# Tuning an antibody Fv against a Proteus mirabilis transcriptional regulator

The target was a phosphosugar-binding transcriptional regulator from Proteus mirabilis.

Target sequence, possibly a single domain: MSTLTKKLENLRLQGKGTEQRLAHYLLENSDNIASMNAAELAQKAGVSSASVIRFSRQMGYGGYPEFKIDYLSEEKTTKKAVVIFFMPI

Starting Fv: VH: EVQLQQSGAELVRAGSSVKMSCKASGYTLTDSDFNWVKQRPGQGLEWIGYIEPDNGVTKYNEKFKGKTTLTVDKSSSTAYMQLRSLTSEDSAVYFCARTGTMYDGLAFLYWGQGTTLTVSS VL: DIQMTQTTSSLSASLGDRVTISCRASQDVRKGLNWYQQKPDGTVKLLIYYTSNLHSGVPSRFSGSGSGTDYSLTISNLEQEDIATYFCQQDLYDPYTFGGGTKLEIK

Predicted structure:
Amino acid sequence: MSTLTKKLENLRLQGKGTEQRLAHYLLENSDNIASMNAAELAQKAGVSSASVIRFSRQMGYGGYPEFKIDYLSEEKTTKKAVVIFFMPI
Amino acid sequence: EVQLQQSGAELVRAGSSVKMSCKASGYTLTDSDFNWVKQRPGQGLEWIGYIEPDNGVTKYNEKFKGKTTLTVDKSSSTAYMQLRSLTSEDSAVYFCARTGTMYDGLAFLYWGQGTTLTVSS
Amino acid sequence: DIQMTQTTSSLSASLGDRVTISCRASQDVRKGLNWYQQKPDGTVKLLIYYTSNLHSGVPSRFSGSGSGTDYSLTISNLEQEDIATYFCQQDLYDPYTFGGGTKLEIK
């Protein structure tokens, strides 16, 4: 499990308010994130677009675009690891 | 265009409360926070806090906790700020401001005209 | 809280001049630095966001630069309409904080 995914799981379980909403949406809707800008993610998650920017900064990024790049990279790595784990050798 | 129309000037007695408003209008669809900013004469600008219009979530500058309450009426696109236990230190111009959605930042893209509050003894 | 310092509280210049207004943060704000103009009538407008990006409709004679703790706003070819007070503001860390302002007057 990647460091970013672990942070998101912790926020979903122990976070509050907009942080929890965003973490929940990101973990549950990973296939749709590639096509979303900050405003679209905010609308879908029920938060303000400013909250998406604040969330990205809380996660250690300069803003949503930088967060999104790493999020999508870790999602691809996580999905590859899961596929490899279930494939017989 | 986005417009933020703030309520008119207020003259109030020390010890009372006041509630001022900020109505968003126009065809620009920004789904951003309402922020409030204080400007006293001869002083800089101070960020008071924000409220998210869709869910009512607030964040306050610690300096203004206990002094201020932020609310929003989503159906009328109107944010409200209540100041309580007024003193002369509360005499200022109060701005509402909103962030935009067109860039990755928290700059205040839209500003109201300001509401002047004068607290008399 | 991050303190934002504009050491020049007022500045007088002639039409056509180039002026530079400085802003220093008490710690690294990672280019999360914005500039606002307040006209004498009290009206406030965003000029520059994220250090160097001009907001829509802002004349190209305005520019911003900086990094870390040190930032500046430059106005080239000063015009009469540029009479205003200019504020820097960091938006990286809560509470969002403003500089004390620099009042620009034209001789």

Every structure and effect described here came from a computer model's assessment of the interface, not from measurement.

## CDR-H2 beside the target's serines

Round 1 made the swap H:E52S (H: and L: mark the binder's heavy and light chains, target residues have no prefix, and each chain is numbered sequentially). H:Glu52 had rested against Ser48 and hydrogen-bonded to its backbone and to Ser51. Predicted affinity was far lower than for the starting design, which remained the incumbent, or best so far. The variant could not be placed reliably on the target, perhaps because serine was too short to reach those partners.

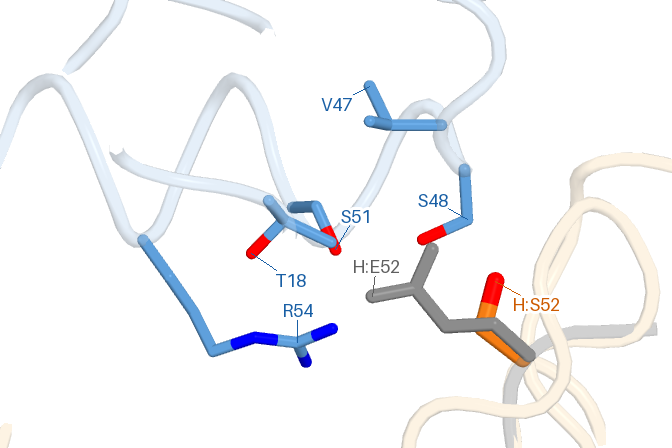
H:E52S is overlaid on the incumbent's pose near Ser48, Ser51 and Arg54, with the old side chain gray, the new one orange and target residues blue. Dashes in these pictures mark polar contacts in a single prediction; the discussion ignores those that don't recur across predictions.

Round 2 tried H:E52R, replacing the same glutamate and its bonds to Ser48 and Ser51. The swap was predicted to be harmful. Again no dependable binding mode emerged. Arginine has ample reach but donates hydrogen bonds where glutamate accepts them, suggesting that length alone was not enough.

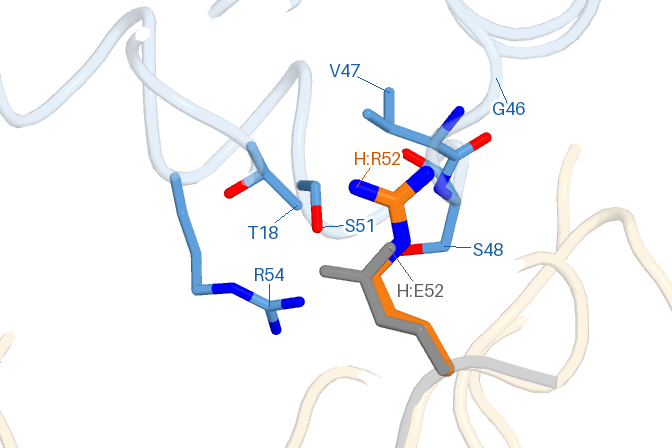
H:E52R is overlaid on the incumbent's pose beside Ser48, Ser51 and Arg54.

## The edges of CDR-H1 and CDR-H3

In round 3, H:D31L replaced an aspartate that only brushed Ser48 and Ser49. Predicted affinity was about the same, and the incumbent stayed. The leucine lay against Ala39, Ala42 and Gln43, and its backbone hydrogen-bonded to that of Ser49. These extra contacts brought no evident benefit, a reminder that a larger footprint need not make a better design.

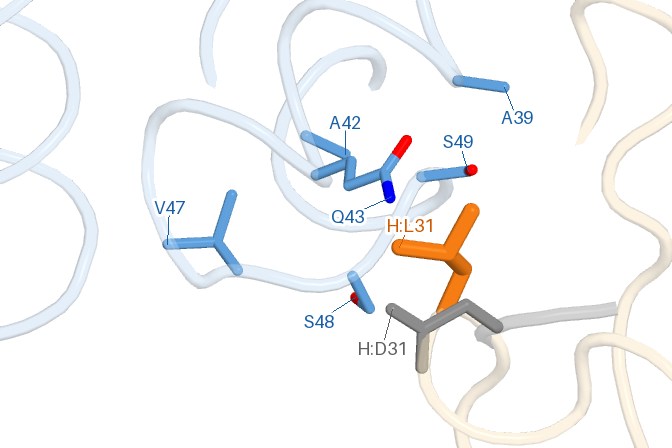
H:D31L is shown with Ala39, Ala42, Gln43, Ser48 and Ser49.

Round 4 introduced H:G105H at a glycine that grazed Ile53 and Arg57. The swap was predicted to be harmless, but was not kept. Histidine stayed just as marginal to both residues, while H:Glu52 lost its packing against Ser48. The position apparently had room for a ring but little use for one.

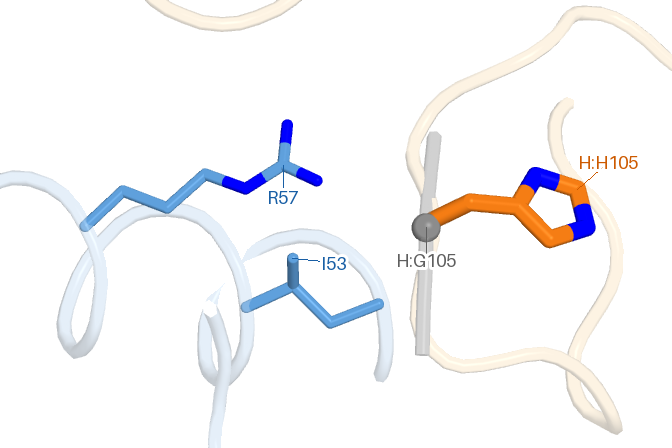
H:G105H is shown beside Ile53 and Arg57.

## CDR-L3 and Arg54

Round 5 made L:Y93N, at a tyrosine with no consistent target contact. The variant came out ahead in the prediction and became the incumbent. Asparagine made no lasting contact either, but L:Tyr96 gained a hydrogen bond to Arg54, H:Thr101 settled against Ala50 and Ile53, and H:Leu106 drew away from Arg54. The benefit was probably indirect, arising from how the loops sat on the target.

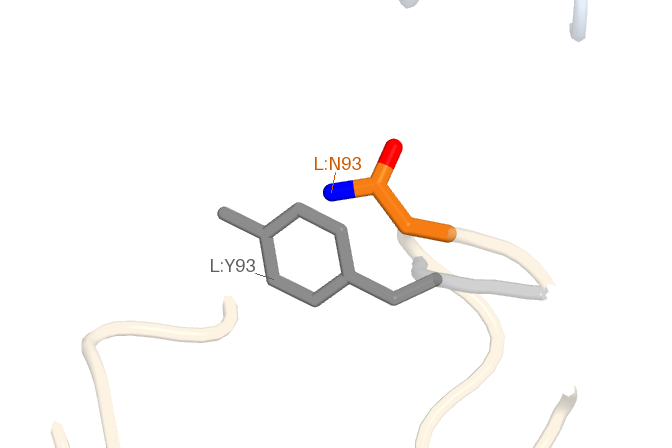
L:Y93N is shown with no target residue near enough to draw.

Round 6 used L:Y96F to remove the hydroxyl that now bonded to Arg54. Predicted affinity was lower, so tyrosine stayed. Phenylalanine still leaned on Arg54, but among other shifts H:Thr101 left Ala50 and Ile53, and H:Asp104 lost its bond to the Tyr64 backbone. New packing elsewhere, including L:Tyr50 against Arg57, seemingly could not make up for these losses.

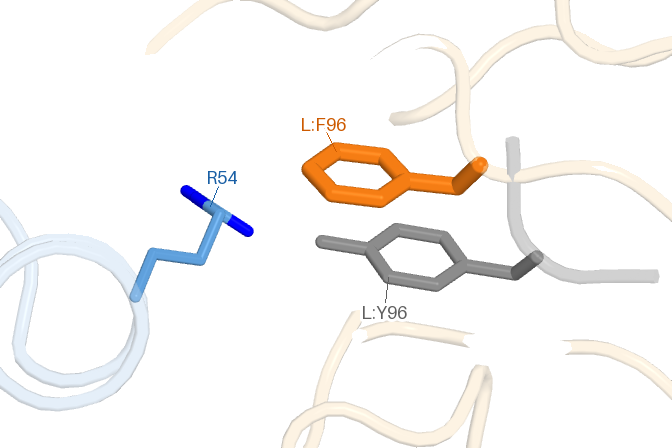
L:Y96F is shown next to Arg54.

## The margins of CDR-H2 and CDR-L1

In round 7, H:P53Y replaced a proline that had no regular contact with the target. The variant fell behind in the prediction and was dropped. Tyrosine found no partner either. Although H:Glu52 gained a salt bridge to Arg54, H:Val57 came off Thr18 and H:Thr101 off Ala50 and Ile53. Proline restricts the backbone, so it may have held the loop in a useful shape.

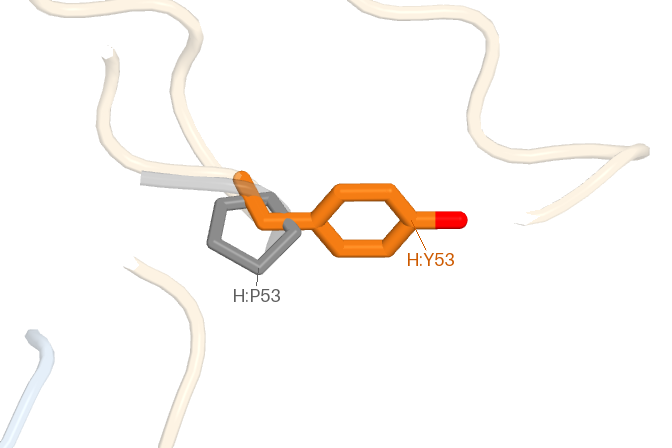
H:P53Y is shown with no target residue in drawing range.

Round 8 tested L:R30G, removing an arginine that only skimmed Gly62. The swap was predicted to be helpful and joined L:Y93N in the incumbent. Glycine made no stable contact. H:Thr99 gained packing against Ala50, while hydrogen bonds from H:Asp31 to Ser49 and from H:Asp104 to the Tyr64 backbone disappeared. These contacts did not explain the gain, though shedding a positive charge near an arginine-rich site may have helped.

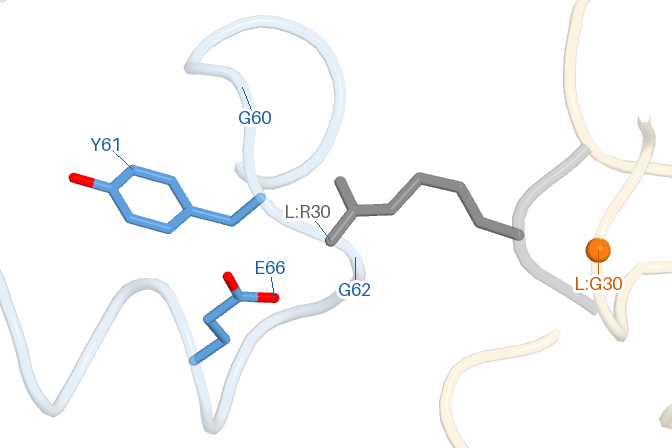
L:R30G is shown with Gly60, Tyr61, Gly62 and Glu66.

## Around Gly46, Arg54 and Arg57

Round 9 brought H:N55T, where asparagine lay against Arg21 and hydrogen-bonded to the Gly46 backbone. Predicted affinity was lower, and the incumbent held. Threonine touched Thr18 and Arg21 but lost the Gly46 bond, probably because its shorter, branched side chain could not put a polar group in the same place.

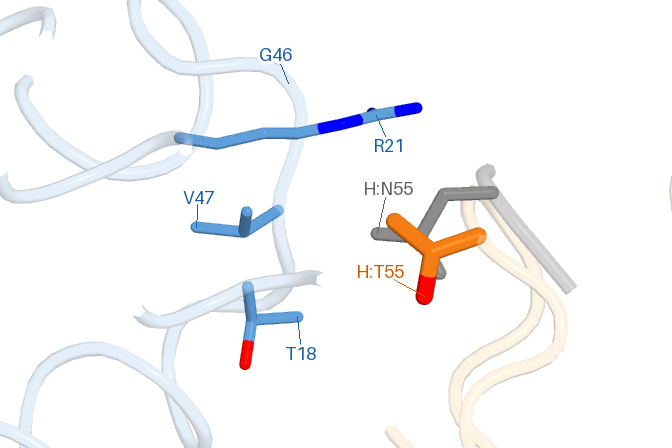
H:N55T is shown among Thr18, Arg21, Gly46 and Val47.

Round 10 repeated L:Y96F, now with L:R30G present and the tyrosine still bonded to Arg54. This variant came out far behind in the prediction. The phenylalanine scarcely reached Arg54, and no other contacts changed. Losses in two backgrounds pointed to the hydroxyl as an important part of this residue.

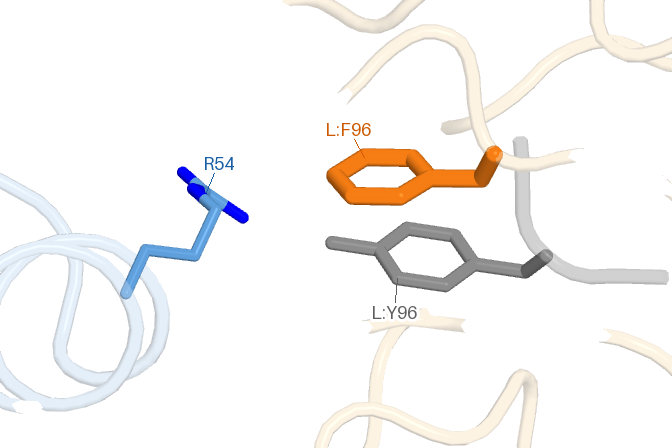
L:Y96F is shown with Arg54.

In round 11, H:G105D put an acid at the glycine bordering Ile53 and Arg57. The swap was predicted to be harmful and was discarded. Aspartate formed no salt bridge with Arg57, and H:Thr101 lost its hold on Ser49, Ala50 and Ile53. Since the larger histidine had been tolerated earlier, charge was a likelier cause than bulk, perhaps through repulsion from neighboring H:Asp104.

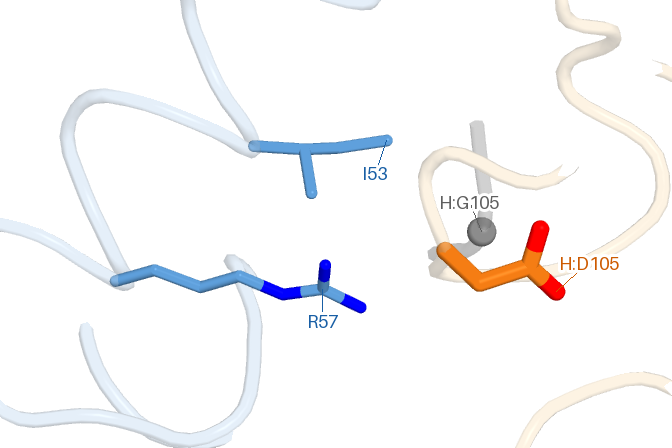
H:G105D is shown beside Ile53 and Arg57.

Round 12 tried H:N55Q, lengthening the amide side chain that met Arg21 and Gly46. The prediction was essentially level, so asparagine stayed. Glutamine kept both contacts and added Thr18. Its neighbors gained some packing, while H:Glu52 lost its bond to Ser51. Taken with the threonine result, this suggested that reaching the Gly46 backbone mattered more than touching Thr18.

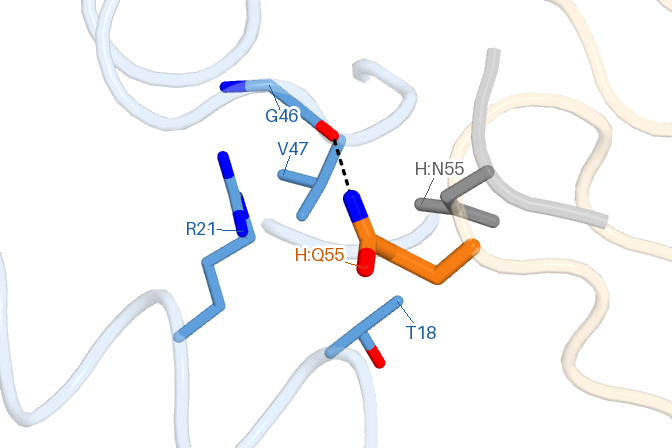
H:N55Q is shown among Thr18, Arg21, Gly46 and Val47.

## The heavy chain along Ser48 to Arg54

Round 13 made H:T101S, trimming a methyl group from the threonine nestled against Ser49, Ala50 and Ile53. The variant came out behind in the prediction. Serine kept none of those contacts, and H:Asp104 lost its interactions with Ile53, Arg57 and Gly63. The methyl had probably both filled this patch and steadied the loop.

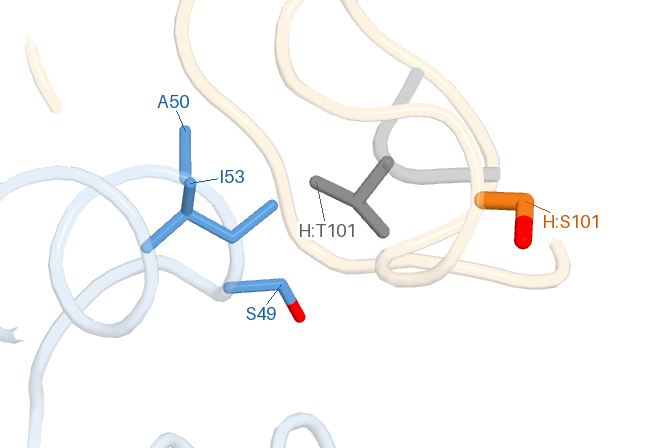
H:T101S is shown with Ser49, Ala50 and Ile53.

Round 14 tested H:T101V, exchanging the threonine's hydroxyl for a methyl over the same patch. Predicted affinity was higher, and the swap entered the incumbent. Valine retained Ser49, Ala50 and Ile53. H:Asp104 regained its bond to the Tyr64 backbone and L:Leu92 met Arg57, although H:Thr99 left Ala50. Valine and threonine are nearly the same shape, so the gain likely reflected a better match to a mostly nonpolar surface.

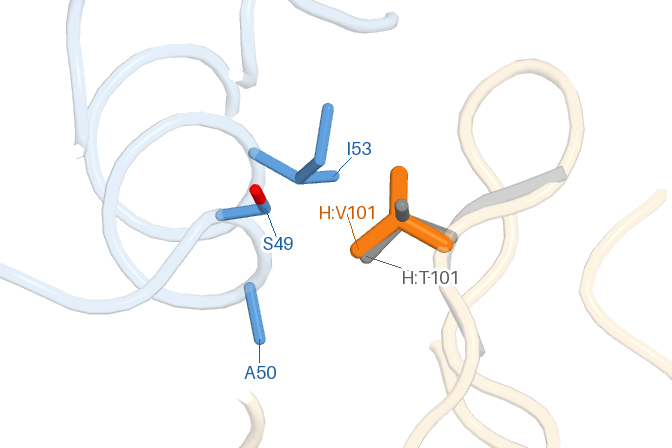
H:T101V is shown with Ser49, Ala50 and Ile53.

Round 15 introduced H:E52K, at a glutamate that by then formed a salt bridge with Arg54 as well as its bonds to Ser48 and Ser51. Predicted affinity was far lower, leaving the incumbent in place. The model found no convincing placement for the variant. Lysine cannot accept those hydrogen bonds and probably repelled Arg54.

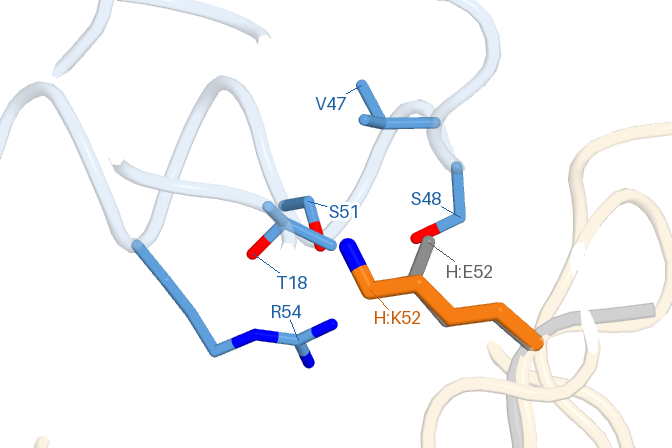
H:E52K is overlaid on the incumbent's pose near Ser48, Ser51 and Arg54.

## The whole interface

The best design carried L:Y93N, L:R30G and H:T101V. It came out far ahead of the start in the prediction, with an interface modelled at moderate confidence.

Final Fv: VH: EVQLQQSGAELVRAGSSVKMSCKASGYTLTDSDFNWVKQRPGQGLEWIGYIEPDNGVTKYNEKFKGKTTLTVDKSSSTAYMQLRSLTSEDSAVYFCARTGVMYDGLAFLYWGQGTTLTVSS VL: DIQMTQTTSSLSASLGDRVTISCRASQDVGKGLNWYQQKPDGTVKLLIYYTSNLHSGVPSRFSGSGSGTDYSLTISNLEQEDIATYFCQQDLNDPYTFGGGTKLEIK

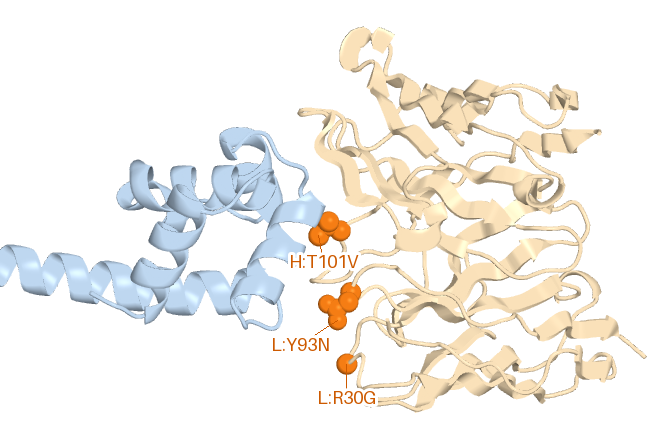
The final complex is shown with the target pale blue, the binder pale orange and the side chains changed from the start as orange spheres.

The predictions favored a binder that met this target's arginines and serines with acids and hydroxyls. H:Asp33 and H:Glu52 engaged Ser48 and Arg54, and H:Tyr50 also bonded to Arg54. L:Asp91 paired with Arg57, supported by L:Leu92, H:Asp104 and H:Leu106. Of these positions only H:52 was varied, and glutamate beat every replacement. Tyrosine was also preferred to phenylalanine at L:96, although its bond to Arg54 was not among the final model's main contacts.

Against Ala50 and Ile53, the predictions favored a small, branched, nonpolar side chain at H:101, with valine ahead of threonine and threonine ahead of serine. They also preferred an amide at H:55 that could reach the Gly46 backbone and, away from direct contact, proline at H:53, asparagine at L:93 and glycine at L:30. They argued against a short or positively charged residue at H:52, threonine at H:55 and aspartate at H:105, and gave no reward for adding leucine at H:31 or histidine at H:105.